# Mutating a minibinder against SecB

The surface this binder covers is mostly a stretch of β-sheet, together with a nearby helix end and the loop that follows it. It belongs to the preprotein translocase subunit SecB from an unclassified Chitinophaga, possibly just one domain of it. Every structure and binding effect here is computed, and none is measured.

The target: MSDRIFNIENVSLDDIKITKASLENRMISNIHVDIKSLEISYGFEGAINTDHKLVKVTFWCNIESSNKEEGESVLNGHYNIDFLYKVQDLENWTYRSEGQTFIQADALVPLANISYSTARGIIYNRCLGTLLDKFILPILPTHELYDFFPGNTP

The 92-residue starting binder: MFEFLRRLARVARRPGGDADVAYFGAAGGDFESAMKHAIARILRRYVARGKISEEEAREIFREAMRELEEAARSEEEQREFKEEFRRFLRSL

In silico complex, binder last:
């Protein structure tokens, strides 16, 4: 029996919800923002509903200037985006552990990859004409996405 | 092992809302910012689920930030922090 490969053709992206999008500029009207000096942090969260064949991938991202006043960044961007997927064969990619149902990383990573790439475009557009103009989420190789889901291996 | 992670592991086992947050992912980017926000999101979720109070969450967060600041002093300590955090996530 050969290993299964997750079939993206069984997936539809049914909804995208931007649940947080904020940019705060604390004070200095003449601050120059160096895009290369920005500190970014980001991550993923997930949820499933096997009865309805749904997977929700949440991508969160924080963009902060390295310039600080009183220990706080003077420029702060905060984004949270929910991606709702319908997966026809979801049950084939889930497993139970300690009374809970989990989705295998081999299914979750392709969805996270789509979510991250889409979030790049959404955030880029939200940053146009702001002090974060021209900010672009970096390319994240697919094999590194597995590092974001250490608990999703049966 | 970091004290705040031991405490979080005990909190994770408390009764409360469940299921839809089984997948707290690891965080990427700048080490201190990534870990700070990842931990804050976990604590906020545990408060929303009724596993801890807002005051207990603030106490755990303060402890976590002290341990994070100490770990940020060297690449070796940062790697250890990341490894222990990933082990905690794997245990969920």
């Amino acid at each position: 029996m050969s290993d299964r490969i997750f079939n993206i053709e069984n997936v539809s992206l049914d909804d995208i919800k931007i649940t947080k999008a904020s940019l705060e500029n604390r004070m200095i009207s003449n601050i120059h923002v160096d895009i290369k000096s920005l500190e970014i942090s980001y991550g993923f969260e997930g949820a499933i509903n096997t009865d309805h064949k749904l997977v929700k991938v949440t991508f969160w991202c924080n963009i902060e200037s390295s310039n600080k006043e009183e220990g706080e960044s003077v420029l702060n961007g905060h984004y949270n985006i929910d991606f709702l997927y319908k997966v026809q064969d979801l049950e084939n990619w889930t497993y139970r552990s300690e009374g809970q149902t989990f989705i295998q990383a081999d299914a979750l990573v392709p969805l996270a990859n789509i979510s991250y790439s889409t979030a790049r475009g959404i955030i880029y557009n939200r940053c146009l004409g702001t002090l974060l103009d021209k900010f672009i989420l970096p390319i994240l190789p697919t094999h590194e996405l597995y590092d974001f889901f250490p608990g999703n291996t049966p | 092992m970091f004290e705040f992670l031991r405490r979080l592991a005990r909190v994770a086992r408390r009764p409360g809302g469940d299921a839809d947050v089984a997948y707290f992912g690891a965080a990427g980017g700048d080490f201190e910012s990534a870990m700070k926000h990842a931990i804050a999101r976990i604590l906020r979720r545990y408060v929303a689920r009724g596993k801890i109070s807002e005051e207990e969450a603030r106490e755990i967060f303060r402890e976590a930030m002290r341990e994070l600041e100490e770990a940020a002093r060297s690449e070796e300590e940062q790697r250890e922090f990341k490894e222990e955090f990933r082990r905690f996530l794997r245990s969920l």

Binder residues 23 to 30 run alongside the target's strand from Ile40 to Gly46, making backbone hydrogen bonds. The binder's second helix lies over the target's Trp60, and its fourth reaches the target's Pro150. Each new design is compared with the working design, the best so far.

## Ala34Phe

With Ala34Phe in the binder, is the predicted complex more or less stable? Much less stable. Ala34, in the second helix, only grazes the target's Ser41 and Trp60, and with phenylalanine no reliable binding pose emerges. There is probably no room for a ring.

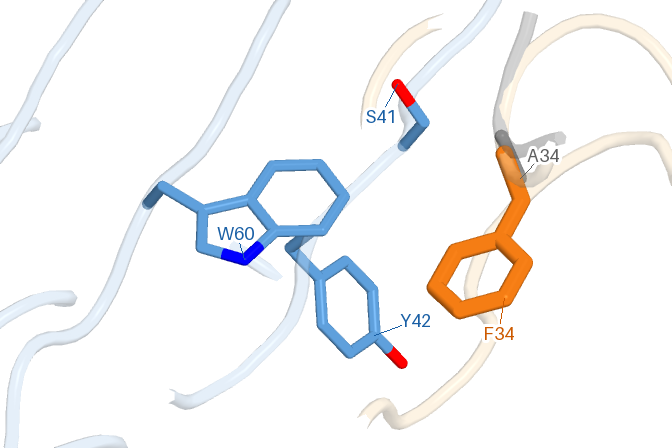
Ala34Phe near the target's Ser41, Tyr42 and Trp60, with the old side chain gray, the new one orange and target residues blue. Throughout, dashed lines are the polar contacts of just the one model drawn; some don't hold up in repeat predictions, and the text doesn't count them.

## Arg86Asn and Arg90Tyr

Are Arg86Asn and Arg90Tyr together a gain, a loss or a wash? A predicted loss. In the fourth helix, Arg86 hydrogen-bonds to the backbone of the target's Asp147, while the shorter asparagine finds no lasting partner. Tyr90 keeps arginine's contact with the target's Pro150 and adds Phe149. Farther off, the binder's Tyr23 loses its backbone bond to the target's Gly46. Neither mutation can be blamed alone.

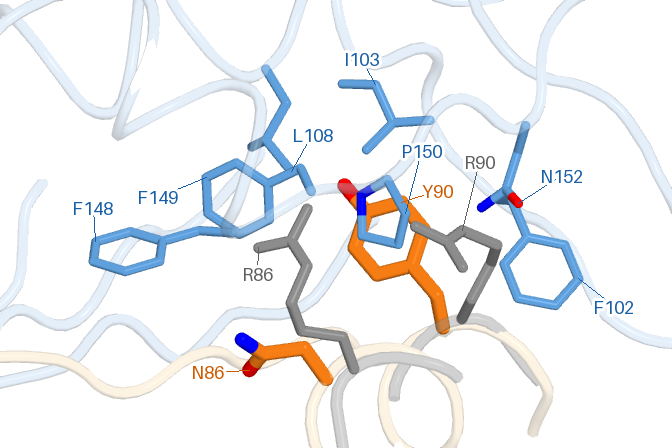
Arg86Asn and Arg90Tyr, with the old binder laid onto the new pose, near the target's Phe148, Phe149 and Pro150.

## Arg41Lys

What does Arg41Lys do to predicted affinity? It reduces it sharply. From the second helix, Arg41 forms a salt bridge with the target's Glu45, rests on Trp60 and hydrogen-bonds to Asn80. Lysine keeps the bridge and the tryptophan contact but loses Asn80. Charge alone seems insufficient: arginine's flat, branched tip can serve several partners at once.

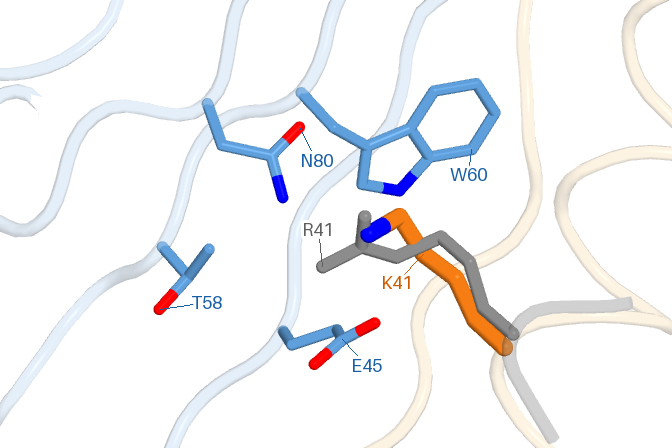
Arg41Lys among the target's Glu45, Thr58, Trp60 and Asn80.

## Arg41Asp

Does the Arg41Asp design hold the target any differently? Yes, it is predicted to lose much of its hold. No dependable pose remains. Aspartate is likely too short to replace arginine's contacts, and it brings a negative charge toward the target's Glu45.

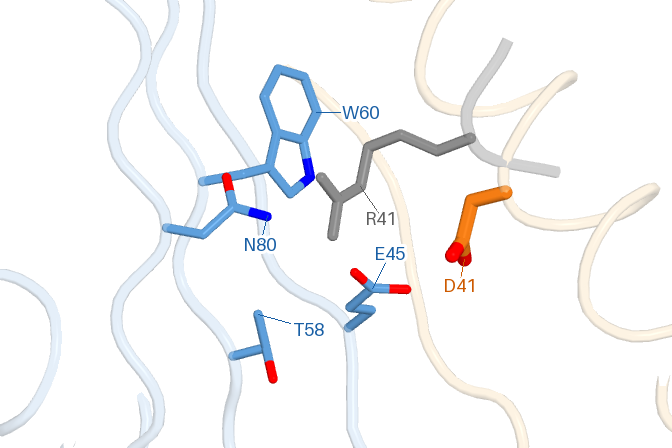
Arg41Asp with the target's Glu45, Trp60 and Asn80.

## Arg90Lys

Should Arg90Lys bind worse than the working design? No, the prediction is about the same. Lysine lies against the target's Pro150 as arginine does, and also touches Gly151. Either long side chain seems adequate for this packing, and the working design keeps Arg90.

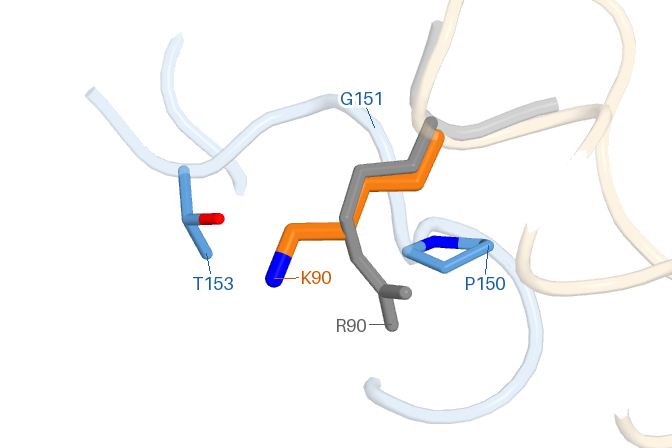
Arg90Lys beside the target's Pro150, Gly151 and Thr153.

## Phe24Arg and Ala26Met

Will Phe24Arg and Ala26Met let the binder engage more strongly? No, about as strongly in the model. Phe24, on the binder's strand, rests against the target's Glu45, whereas arginine only brushes Gln100, Phe148 and Pro150. In the adjoining loop, Met26 keeps alanine's backbone bond and packing with the target's Phe148. The backbone bond to the target's Gly46 passes from binder Tyr23 to Ala22. Neither mutation is kept.

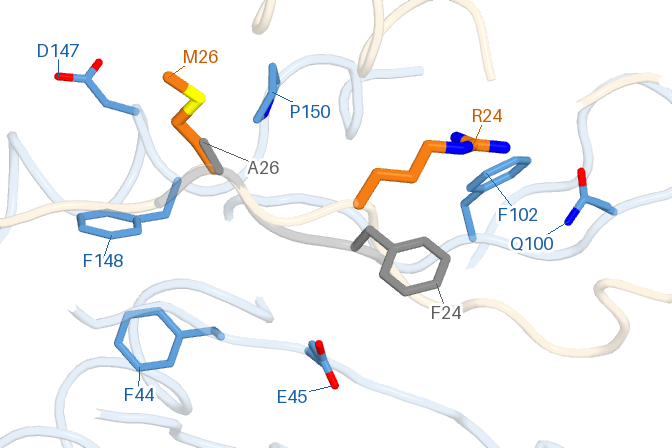
Phe24Arg and Ala26Met near the target's Glu45, Gln100, Phe148 and Pro150.

## Tyr23Leu and Arg41Tyr

Would Tyr23Leu with Arg41Tyr make the complex more or less stable? Far less stable, by prediction, with no convincing pose. Tyr23 normally nestles among the target's Gly46, Ala47, Ile48, Phe102 and Ile103. Leucine removes that ring, while Tyr41 cannot form a salt bridge with the target's Glu45. Given the other changes at position 41, Tyr41 could explain the result by itself.

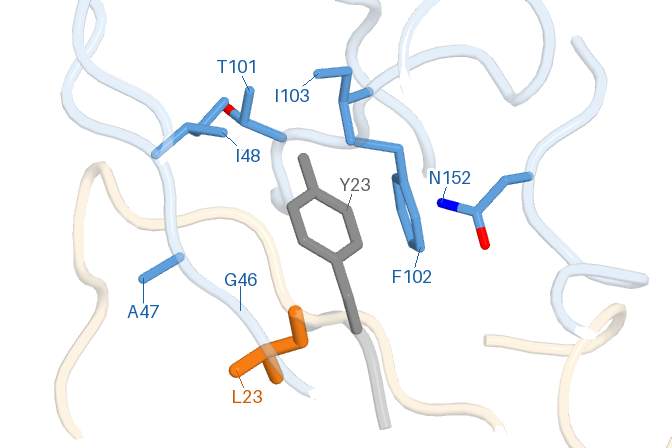
Tyr23Leu among the target's Gly46, Ala47, Ile48, Phe102 and Ile103.

## Ala27Val and Arg41Leu

Gain, loss or wash for Ala27Val plus Arg41Leu? A large predicted loss, and the binder finds no reliable placement. Both original residues touch the target's Trp60. Leucine cannot supply arginine's salt bridge or hydrogen bond, which is the likelier cause, though valine's effect is not isolated.

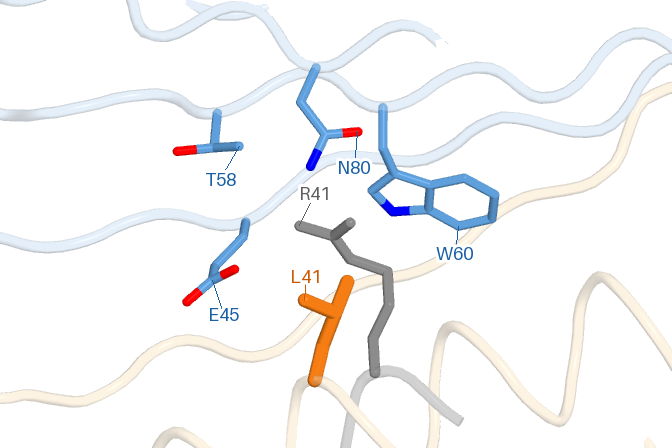
Arg41Leu near the target's Glu45, Trp60 and Asn80.

## Ala22Leu

How does Ala22Leu affect computed affinity? It lowers it. At this strand position, alanine and leucine both make only glancing contact with the target's Gly46, so the added bulk finds no new partner. The binder's distant Leu89 slips off the target's Pro150, but the contacts offer no clear explanation.

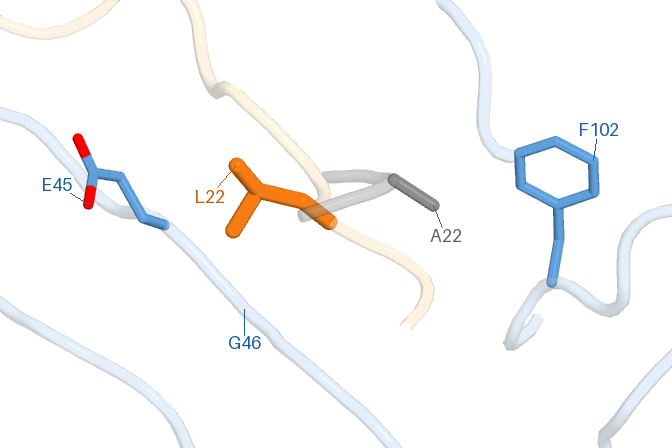
Ala22Leu near the target's Glu45, Gly46 and Phe102.

## Ala26Gln and Leu89Gln

Do Ala26Gln and Leu89Gln change the binder's grip? Yes, the modelled grip weakens. Gln26 retains alanine's contacts with the target's Phe148, and Gln89, in the fourth helix, still meets Pro150. Polar amides may suit these nonpolar partners less well, though the mutations' effects cannot be separated.

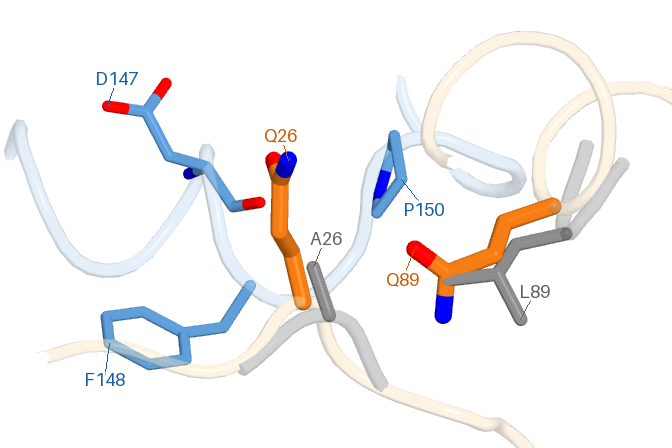
Ala26Gln and Leu89Gln beside the target's Asp147, Phe148 and Pro150.

## Ser33Asn and Leu89Arg

Should Ser33Asn with Leu89Arg bind worse than the working design? Yes, it is predicted to be far worse. Ser33, in the second helix, hydrogen-bonds to the target's Ser41, which asparagine merely skims. Arg89 trades leucine's packing on the target's Pro150 for a hydrogen bond to the Phe148 backbone, and the binder's Ala26 loses its own bond there. Either mutation could be responsible.

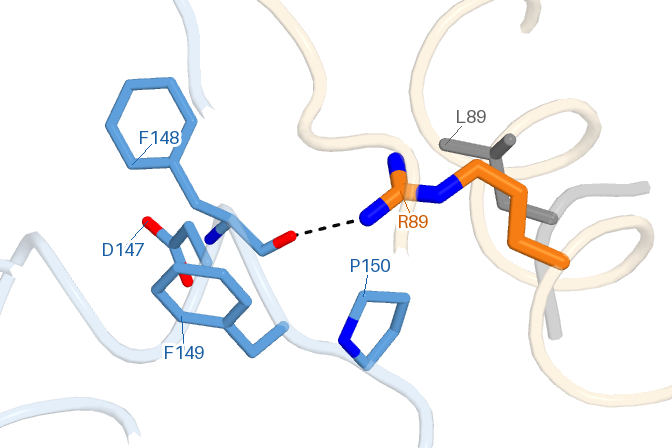
Leu89Arg near the target's Phe148, Phe149 and Pro150.

## Arg45Asn

Will Arg45Asn let the binder engage more strongly? Yes, more strongly in the prediction. The binder's Arg45, in the second helix, forms a salt bridge with the target's Glu45, while asparagine makes no steady contact. Binder Tyr23 shifts away from the target's Phe102 and Ile103 toward Glu45, Lys56 and Leu108. Since binder Arg41 already pairs with that glutamate, a second arginine may only crowd it. This becomes the working design.

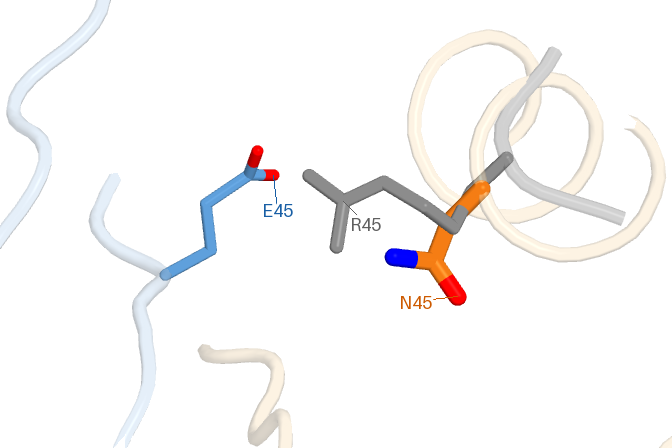
The binder's Arg45Asn opposite the target's Glu45.

## Phe24Ala

Does Phe24Ala leave the complex more or less stable? Much less stable, as computed. Phe24 now only brushes the target's Phe44 and Glu45, yet alanine yields no trustworthy pose, which the contacts do not explain. Arginine was tolerated here alongside Ala26Met, so a large side chain may help support the binder's own structure.

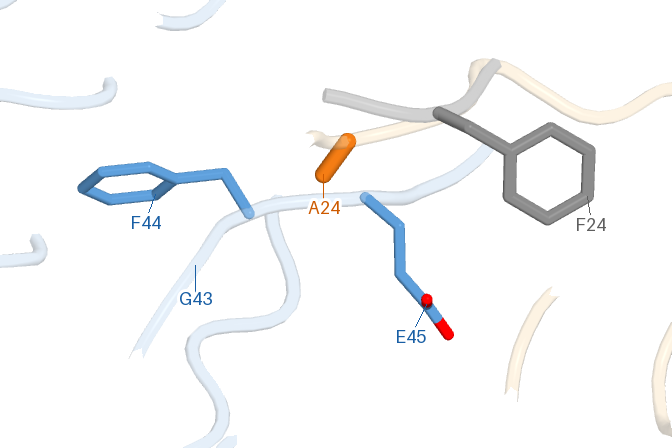
Phe24Ala, laid onto the earlier design's pose, beside the target's Gly43, Phe44 and Glu45.

## Arg41Ser

Is Arg41Ser a gain, a loss or a wash? A heavy predicted loss. Serine hydrogen-bonds to the target's Glu45 but gives up the salt bridge, the Trp60 packing and the Asn80 bond. It is apparently too small to span the site.

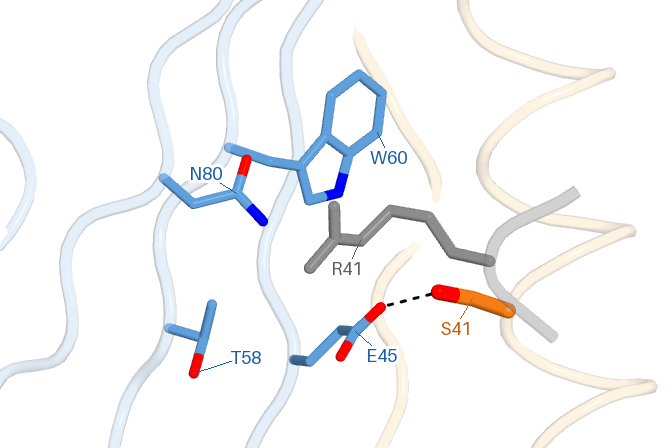
Arg41Ser with the target's Glu45, Trp60 and Asn80.

## Gly29Trp

What does Gly29Trp do to expected affinity? It cuts it greatly. This loop glycine lightly touches the target's Ile40, Ser41 and Tyr42. Tryptophan adds a backbone bond to Ile40 and lies against Ile40 and Phe135, while the binder's Tyr23 shifts again. The new contacts do not account for the loss; perhaps the loop needs glycine's flexibility.

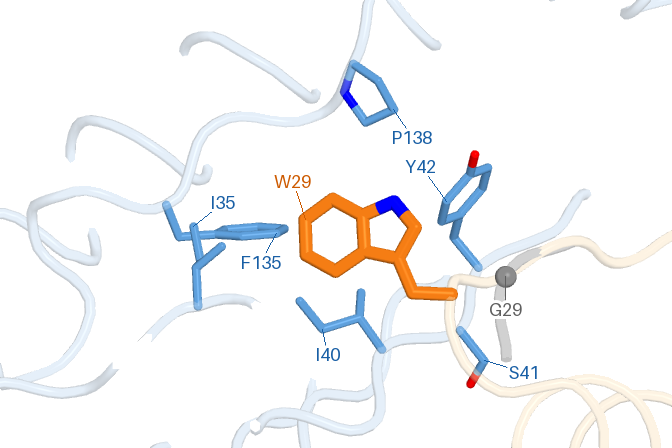
Gly29Trp near the target's Ile40, Ser41, Tyr42 and Phe135.

## Tyr23Phe and Ala27Pro

Do Tyr23Phe and Ala27Pro alter the binder's hold? Yes, it is predicted to hold on better. Phe23 gives up tyrosine's hydrogen bonds to the backbone of the target's Glu45 and Lys56, keeps the Gly46 bond and Leu108 contact, and reaches Phe102. Pro27 sits on the target's Trp60 as alanine does, and binder Asp20 gains a salt bridge to the target's Lys56. A nonpolar ring and a stiffer loop could each help, so the credit stays with the pair. Both join the working design.

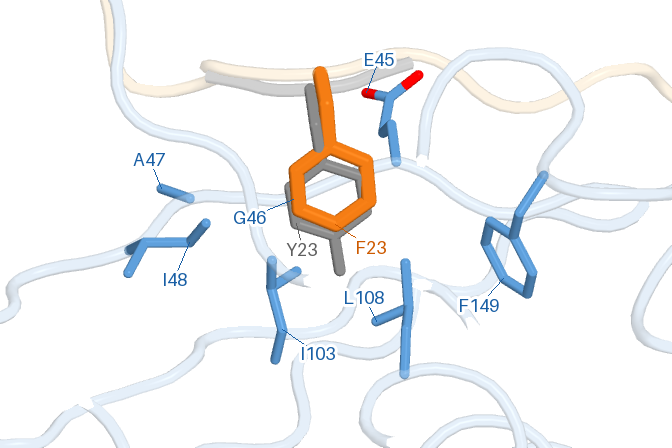
Tyr23Phe among the target's Glu45, Gly46, Ala47 and Leu108.

## Asp30Ile

Should Asp30Ile bind worse than the working design? No, about the same in the model. Like aspartate, isoleucine touches the target's Glu39 and pairs backbone to backbone with Ile40. It drops the side-chain bond to Ile40, which seems dispensable. The working design keeps Asp30.

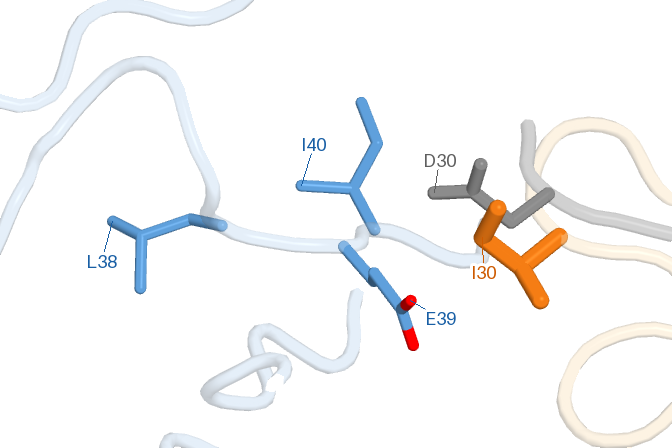
Asp30Ile beside the target's Leu38, Glu39 and Ile40.

## Asp30Asn

Will Asp30Asn make the binder engage more strongly? No, about as strongly by prediction. Asparagine preserves aspartate's contacts with the target's Glu39 and Ile40. Removing the negative charge near Glu39 brings no clear benefit, suggesting that the backbone matters most at this loop position. The mutation is not kept.

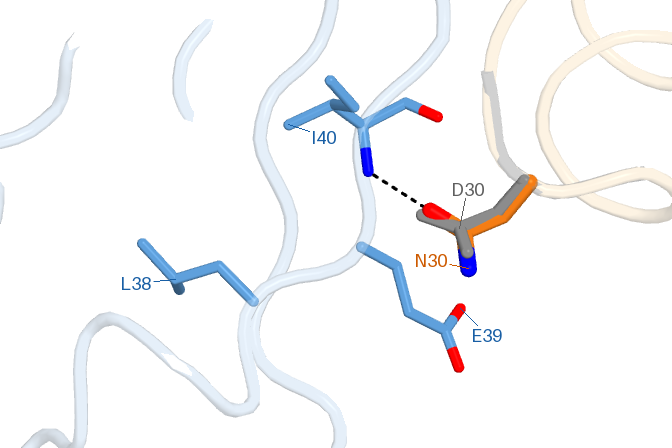
Asp30Asn beside the target's Leu38, Glu39 and Ile40.

## What this target wants

The best design carries Tyr23Phe, Ala27Pro and Arg45Asn. It is predicted to bind far better than the starting binder, and its interface is modelled with confidence.

Its sequence: MFEFLRRLARVARRPGGDADVAFFGAPGGDFESAMKHAIARILRNYVARGKISEEEAREIFREAMRELEEAARSEEEQREFKEEFRRFLRSL

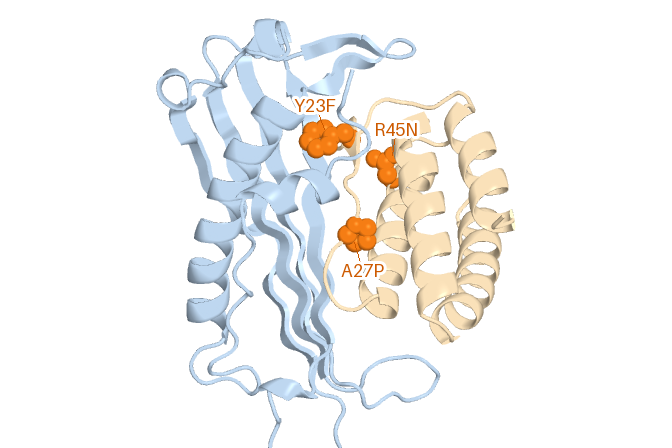
The final complex, with the target pale blue, the binder pale orange and the changed side chains as orange spheres.

The predictions favor a binder whose backbone, from residue 22 to 30, pairs with the target's strand from Ile40 to Gly46. Above all, they favor arginine at binder position 41, linking the target's Glu45, Trp60 and Asn80. Every design that replaces it fares far worse, even with lysine. Binder position 45 does better with neutral asparagine than with another arginine.

They also favor Phe23 and Pro27 as a pair, the ring against the target's Phe102 and Leu108 and the proline on Trp60. On less direct evidence, the binder should keep a large side chain at 24, Ser33 and Arg86 for hydrogen bonds, and nonpolar residues at 26 and 89 facing the target's Phe148 and Pro150. Position 30 accepts aspartate, asparagine or isoleucine, and position 90 arginine or lysine. The predictions warn against added bulk at the binder's Ala22 and especially at Gly29 and Ala34, however inviting the extra contact looks.